# Antibody variants against a Crossiella acyl-CoA thioester hydrolase

The surface covered by this antibody Fv lay mainly along the C-terminal helix and tail of an acyl-CoA thioester hydrolase from Crossiella. It also took in a hydrophobic patch on one side and loops bearing arginine and histidine on the other.

Target sequence: MPVYITQVRPRWADMDVFHHVNHAAVVTLLEEARAGLLFVQAARLGFAELSNGLVLSRLEVDYKGQLRYTGGEVYAEVSIENLRHASFVVRHTLHTGANAEDPVAVTARTTLVPFDVSAQRPRRLSGAEREFLAGYQVGESVG

Starting Fv: VH: QITLKESGPTLVKPTQTLTLTCTVSGFSLTSYGVHWIRQPPGKALEWLGVIYMEGNTRYNAAFMSRLTITKDNSKNQVVLTMNNMDPVDTATYYCARLGADGVGFLYWGQGTLVTVSS VL: DIQMTQSPSSLSASVGDRVTITCKASQDIEDELAWYQQKPGKAPKLLIYDATSRFTGVPDRFSGSGYGTDFTFTISSLQPEDIATYFCQQDDPRQWTFGQGTKLEIK

Predicted complex (target, then binder):
Amino acid sequence: MPVYITQVRPRWADMDVFHHVNHAAVVTLLEEARAGLLFVQAARLGFAELSNGLVLSRLEVDYKGQLRYTGGEVYAEVSIENLRHASFVVRHTLHTGANAEDPVAVTARTTLVPFDVSAQRPRRLSGAEREFLAGYQVGESVG
Amino acid sequence: QITLKESGPTLVKPTQTLTLTCTVSGFSLTSYGVHWIRQPPGKALEWLGVIYMEGNTRYNAAFMSRLTITKDNSKNQVVLTMNNMDPVDTATYYCARLGADGVGFLYWGQGTLVTVSS
Amino acid sequence: DIQMTQSPSSLSASVGDRVTITCKASQDIEDELAWYQQKPGKAPKLLIYDATSRFTGVPDRFSGSGYGTDFTFTISSLQPEDIATYFCQQDDPRQWTFGQGTKLEIK
Repeated sequence: MPVYITQVRPRWADMDVFHHVNHAAVVTLLEEARAGLLFVQAARLGFAELSNGLVLSRLEVDYKGQLRYTGGEVYAEVSIENLRHASFVVRHTLHTGANAEDPVAVTARTTLVPFDVSAQRPRRLSGAEREFLAGYQVGESVG
Repeated sequence: QITLKESGPTLVKPTQTLTLTCTVSGFSLTSYGVHWIRQPPGKALEWLGVIYMEGNTRYNAAFMSRLTITKDNSKNQVVLTMNNMDPVDTATYYCARLGADGVGFLYWGQGTLVTVSS
Repeated sequence: DIQMTQSPSSLSASVGDRVTITCKASQDIEDELAWYQQKPGKAPKLLIYDATSRFTGVPDRFSGSGYGTDFTFTISSLQPEDIATYFCQQDDPRQWTFGQGTKLEIK
């Protein structure tokens, strides 16, 4: 239950010659999905500092099915794993359609490092930022 | 200044449901999670669970079948509900908050002793 | 499922003595460990966070060391007001696990 649910929209230009969303364009859709949590949702709750710098250190993508362009949105889930003081992993799923019941097409994990842009070095997450991310961390709890 | 205060019954009979309220001041429940931690007399502290700023909860696996944490952001209140109380659940119950800079549990309530006996 | 094993369970020492308490984690927790002081009838008080960092206002005689699984808390020169129970706590956001505590008494 501790997941951020969002929708992302493939574009016509994202299609390959087989009428499926290009695998490189899938990476852009994953970024849109996690931006909803890390920047939009975070800013609404007063954690706008996350939007000032996050460095991607690792991206892993598993293509389990095909995304097609339909002109509509696809269902996405975003959650947090392996939350540390100065890094965390974002887990993504994209489904083949707009509904939670549609098959999973893509899973992905992105390792992010908070960055102090003015000092030009990695920084630690604040306690409040860690608490925000922990609310979406996969685990044993149910709400 | 930042404060947390536990309130509720100090005596509960076995099988009854315990309800405790943590009233907070000096910070917003939309900005910080609130944790519940208990300490049986003379024994170690036990982390029970947390309600985060978004309202998501996480519970210690040992208690999750009978534990519920809820909140009301506008009343600055966090509520612990624990079903089917037993004499072994006799403890001082604390609510607590982490420090802003990622430090441990910096802010604690004074605690309330709950005795479970017939 | 991280367990924190603290030793000794109790300790008696004289004013001015150096006191050492250890804490062992069942798996690698890096530096995610805190030390607390608890006096009878009071809520715990944070002394050390991130294994080695002294919280603001905590006297210099309190220190922490360690990384990974083995951690040490030291009072360099015991004072009368240091009578308390001391315990470690691993600070993993998924679950928080406390050591059993060390009851410190002064002769």

All structures and outcomes here were computed, and none was checked in the lab. Numbering runs sequentially along each chain and follows no antibody scheme. Each mutant was made from, and compared with, the current lead, initially the starting Fv.

## CDR-L1 and CDR-H2, on either side of the helix

Light-chain E32K came out far behind in the prediction. The glutamate had rested against target H85 and formed a salt bridge with target R130, whereas the lysine mutant could not be placed reliably. A positive charge was probably unwelcome beside this basic patch.

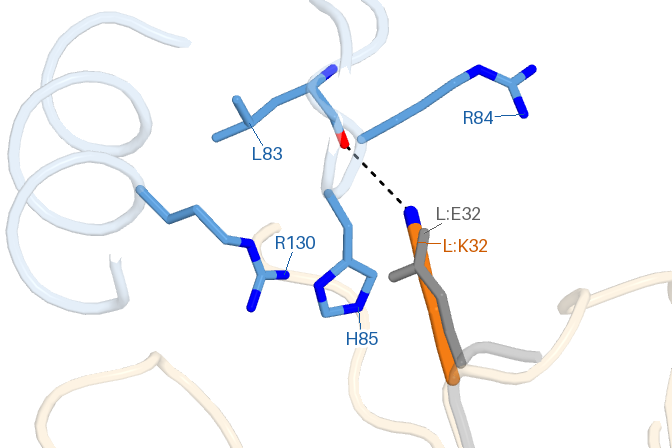
Light-chain E32K, with the old side chain in gray, the new one in orange, and target L83, R84, H85 and R130 in blue. In every panel, a dashed line is a polar contact in that particular model; the discussion ignores those that don't recur across predictions.

Heavy-chain N56Q was predicted to strengthen binding and became the current lead. Both amides lay against target G135 and hydrogen-bonded to its backbone, so the local contacts did not explain the gain. Farther away, light-chain E32 gained a hydrogen bond to the target H85 backbone, and the light-chain D91 backbone gained one to target R130. The longer side chain may have let the Fv settle a little differently.

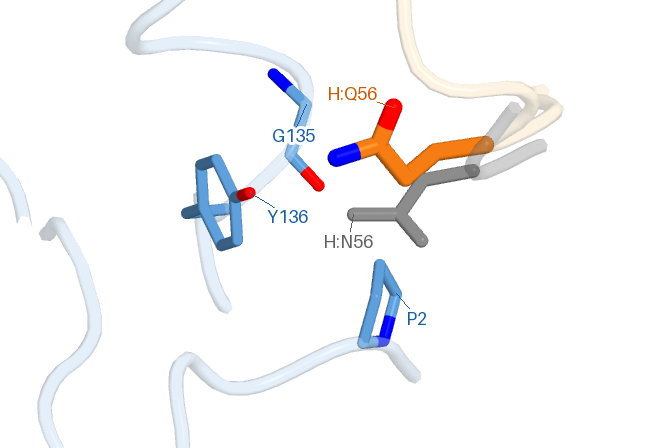
Heavy-chain N56Q beside target P2, G135 and Y136.

For light-chain E30W the predicted effect was positive, and the change was carried forward. Tryptophan kept the glutamate's packing against target R84 but gave up its salt bridge. An indole can lie favorably against an arginine, which may have repaid that loss. Elsewhere, heavy-chain L98 gained contact with target G127, and hydrogen bonds formed from light-chain D50 to target H85 and from the light-chain R94 backbone to target S141.

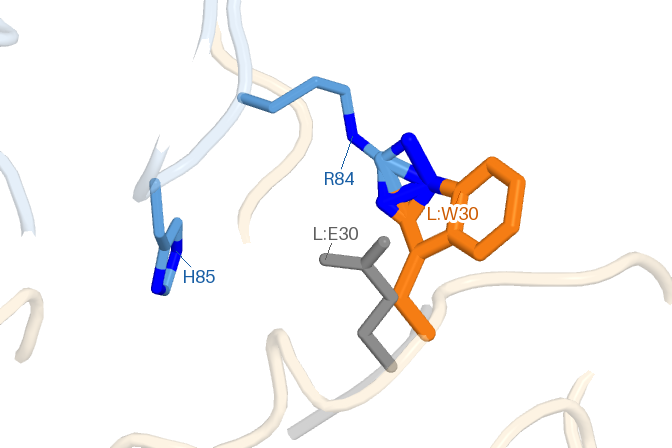
Light-chain E30W with target R84 and H85.

Heavy-chain R58Y was predicted to weaken binding sharply. Arginine had hydrogen-bonded to the backbone of Q137 and G139 in the target's tail. The mutant adopted a different pose, with tyrosine against target R121 and P122. A single hydroxyl presumably could not replace the several donors of a guanidinium group.

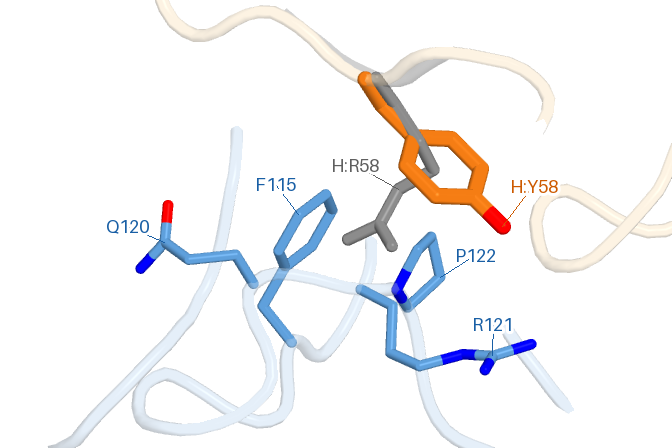
Heavy-chain R58Y near target F115, Q120, R121 and P122, with the old binder laid onto the new pose.

## CDR-H3 at the start of the helix

Heavy-chain V103P came out about level in the prediction, so valine stayed. It had touched target H85 and R130, while proline reached only H85. The contact with R130 apparently contributed little.

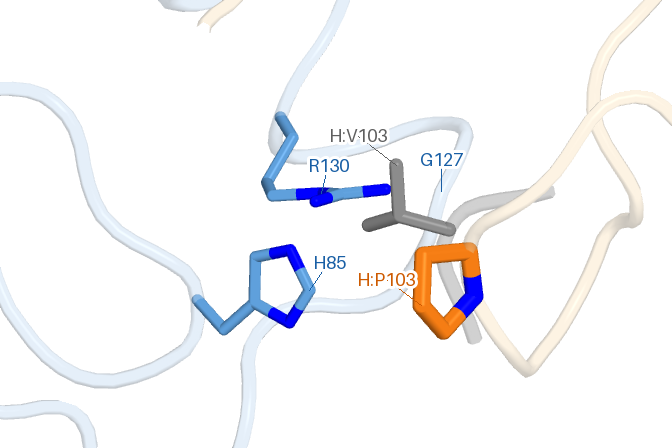
Heavy-chain V103P with target H85, G127 and R130.

The predicted effect of heavy-chain L98K was strongly negative. Leucine had sat against target G127 and E131, and with lysine no convincing complex emerged. Although E131 might look like a salt-bridge partner, burying a charge here probably cost more than any pairing could return.

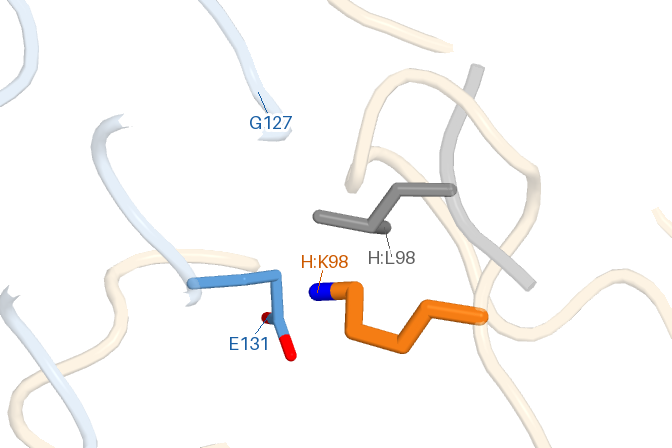
Heavy-chain L98K beside target G127 and E131.

## The hydrophobic patch and the tail

Heavy-chain E54V fell far behind in the prediction. Glutamate had hydrogen-bonded to target Q41 and Y136 while lying against L45, F132 and Y136, and the valine mutant had no dependable pose. Despite the greasy surroundings, the site seemed to need glutamate's reach and polar tip.

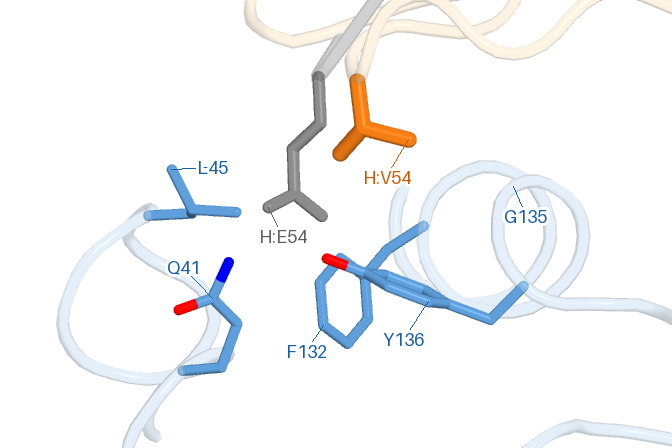
Heavy-chain E54V among target Q41, L45, F132 and Y136.

Light-chain R94P was predicted to weaken binding greatly. Arginine had leaned on target Q137, and its backbone had hydrogen-bonded to target S141. With proline, the placement of the Fv became uncertain. Proline lacks an amide hydrogen and restricts the backbone, so it may have disturbed the loop as well as removing a long side chain.

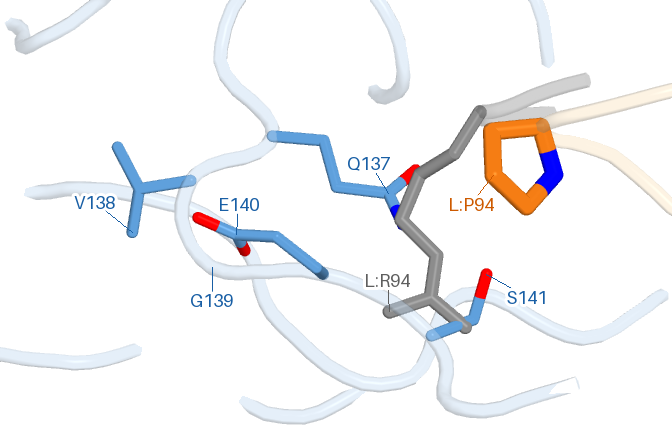
Light-chain R94P along target Q137 through S141.

## CDR-H1 and CDR-L3 along the helix

With heavy-chain Y32V, the predicted effect was negative. Tyrosine had covered target A128, whereas valine only grazed target E131. Heavy-chain A100 gained a backbone hydrogen bond with target G127, but heavy-chain L98 lost G127 and heavy-chain V103 lost target H85 and R130. The ring may therefore have helped position CDR-H3.

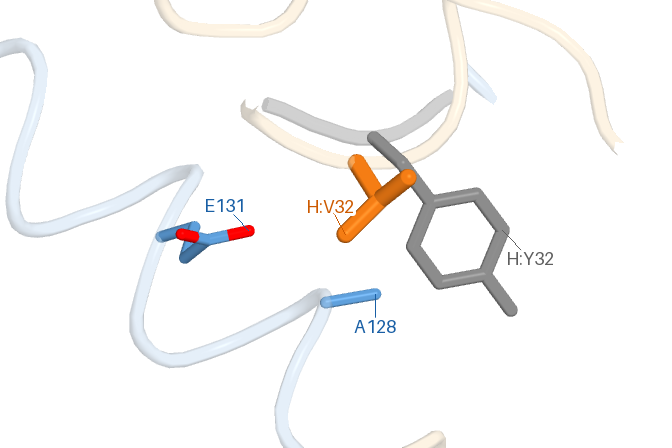
Heavy-chain Y32V with target A128 and E131.

Heavy-chain G33N came out far behind the current lead in the prediction. The glycine backbone had hydrogen-bonded to target E131, and the mutant gave no trustworthy arrangement. So close an approach probably left little room for a side chain.

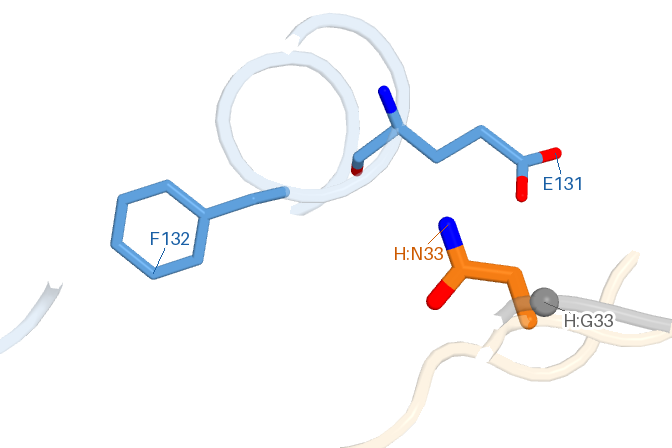
Heavy-chain G33N laid onto the earlier design's pose, beside target E131 and F132.

Light-chain P93A had a large negative predicted effect. Proline had nestled against target L83 and R130, but alanine held no consistent contact and the pose shifted. New contacts appeared, including a salt bridge from light-chain E32 to target R124. However, heavy-chain G33 and H35 lost their hydrogen bonds to target E131, and heavy-chain Y32 left target A128. The rigid ring likely helped keep both chains aligned on the helix.

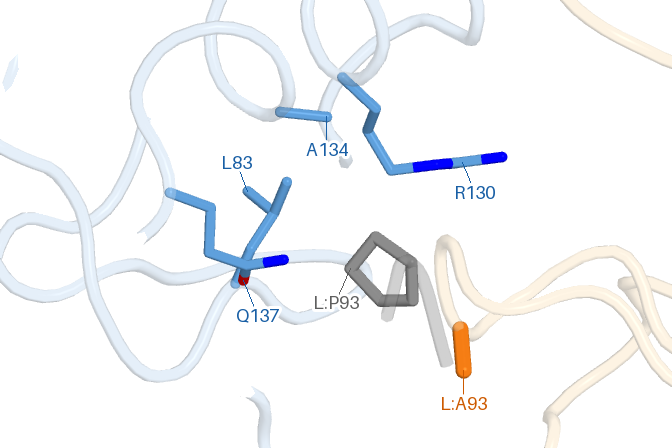
Light-chain P93A with target L83, R130, A134 and Q137.

## The helix's first turns and the neighboring basic loop

Heavy-chain G102V came out ahead in the prediction and joined the current lead. Like glycine, valine merely brushed target G127, so any benefit was probably indirect, perhaps from a less flexible loop. Heavy-chain A100 gained backbone-to-backbone hydrogen bonds with target G127 and A128, and light-chain D1 met target V142. In exchange, heavy-chain G33 lost its bond to target E131, and heavy-chain L98 its contact with G127.

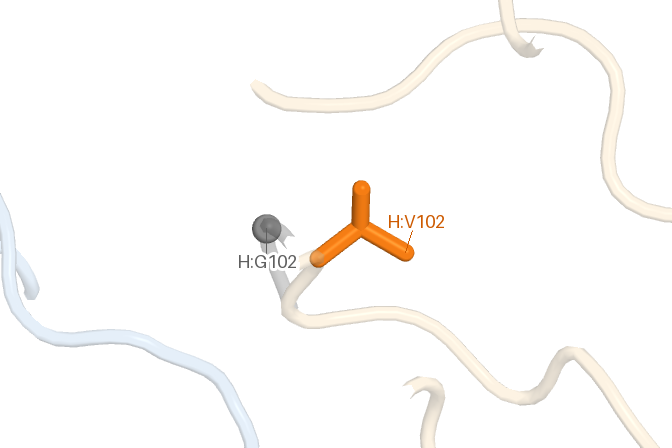
Heavy-chain G102V, with no target residue close enough to be drawn.

Heavy-chain G33K was predicted to weaken binding severely. Glycine now only skimmed target E131, yet lysine left the Fv without a reliable pose. Its bulk seemingly outweighed any attraction to the nearby acid.

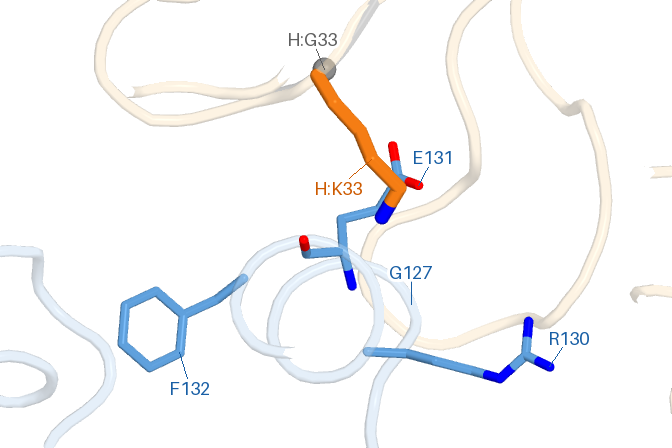
Heavy-chain G33K laid onto the earlier design's pose, near target G127, R130, E131 and F132.

For light-chain E32Y the predicted effect was strongly negative. Tyrosine preserved the packing against target R84 and H85 and the hydrogen bond to the H85 backbone, but lost the salt bridge that glutamate now made with R84. Heavy-chain G33 regained its bond to target E131, while other contacts went, including the bond from light-chain D91 to target H85. Together with the lysine mutant, this suggested that the negative charge itself mattered.

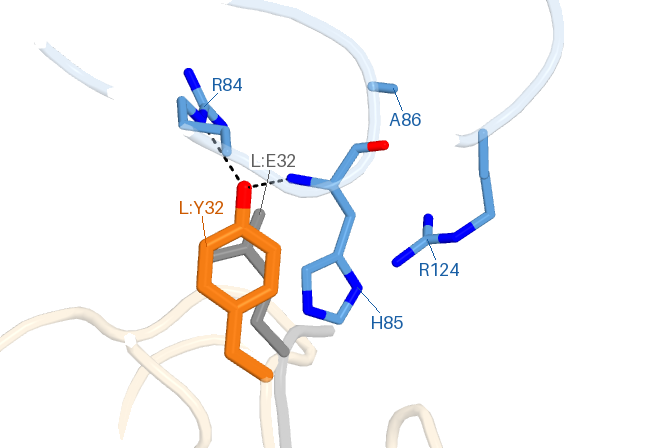
Light-chain E32Y with target R84, H85, A86 and R124.

Heavy-chain G33N, tried again on the lead carrying heavy-chain V102, came out behind in the prediction. Where glycine had hardly reached target E131, asparagine pressed against it and hydrogen-bonded to both its side chain and its backbone. However, heavy-chain Y52 and M53 lost their own contact with E131, so the new bonds apparently displaced more useful packing.

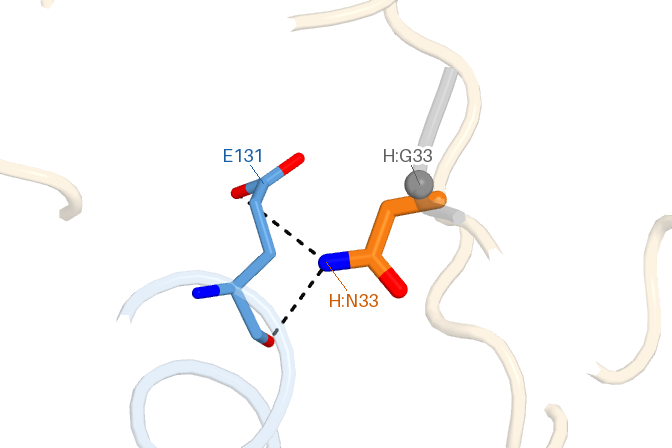
Heavy-chain G33N beside target E131.

## Backbone contacts at the ends of the helix

Heavy-chain A100S left predicted binding essentially unchanged and was not kept. Both residues made the same main-chain hydrogen bonds with target G127 and A128, which plausibly left the added hydroxyl with little to do.

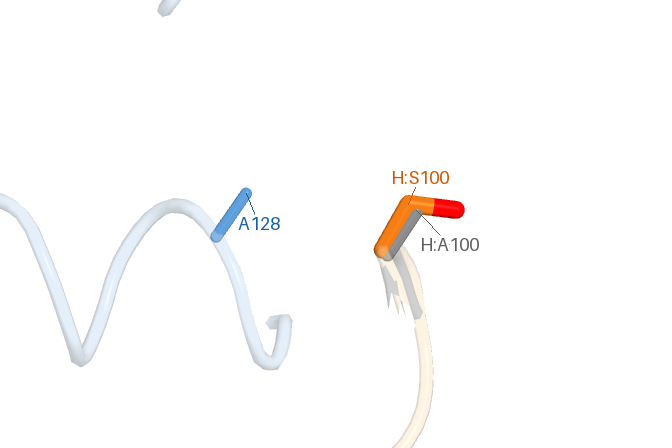
Heavy-chain A100S with target A128.

Heavy-chain Q56K was predicted to weaken binding. Lysine gave up glutamine's packing and hydrogen bond at target G135, instead touching target Y136 and bonding to the backbone of target M1. Hydrogen bonds gained from heavy-chain G33 to target E131 and from heavy-chain R58 to target A134 did not make up the difference. A neutral amide seemed better suited to this end of the helix.

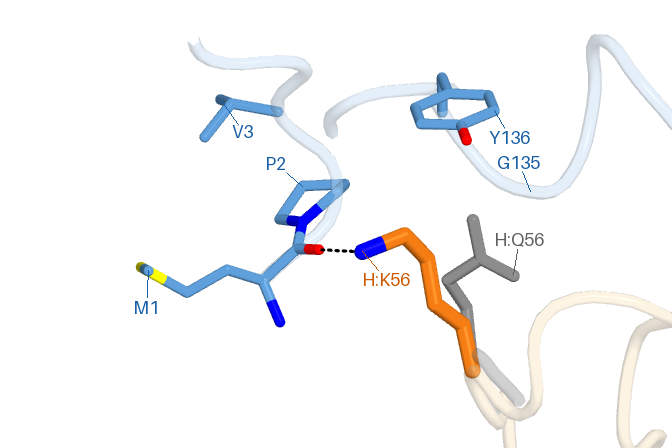
Heavy-chain Q56K near target M1, G135 and Y136.

## The whole interface

The best design overall combined heavy-chain N56Q/G102V with light-chain E30W. It came out far ahead of the starting Fv in the prediction, with a confidently modelled interface.

Final Fv: VH: QITLKESGPTLVKPTQTLTLTCTVSGFSLTSYGVHWIRQPPGKALEWLGVIYMEGQTRYNAAFMSRLTITKDNSKNQVVLTMNNMDPVDTATYYCARLGADVVGFLYWGQGTLVTVSS VL: DIQMTQSPSSLSASVGDRVTITCKASQDIWDELAWYQQKPGKAPKLLIYDATSRFTGVPDRFSGSGYGTDFTFTISSLQPEDIATYFCQQDDPRQWTFGQGTKLEIK

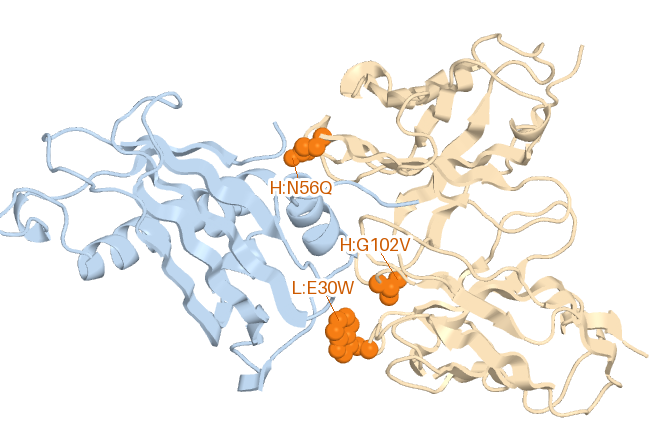
The final complex, with the target in pale blue, the binder in pale orange and the side chains that differ from the start as orange spheres.

On the target's basic patch of R84, H85, R124 and R130, the predictions favored an acidic light-chain surface. That meant E32, accompanied by the untested D31, D50 and D91, with an aromatic W30 against target R84. Around target E131, they favored a hydrogen bond from heavy-chain H35, uncharged packing from heavy-chain Y52, M53 and L98, and glycine at heavy-chain position 33. Heavy-chain Y32 and V102 and light-chain P93 appeared to hold the loops in place.

Toward the hydrophobic patch and the tail, the preference was for long polar side chains: heavy-chain E54, Q56 and R58, and light-chain R94. Heavy-chain positions 100 and 103 tolerated the small residues tried. The predictions argued against placing lysine near target E131 just for its charge, crowding heavy-chain G33, removing the acid at light-chain position 32, and trading those long polar residues for hydrophobic ones.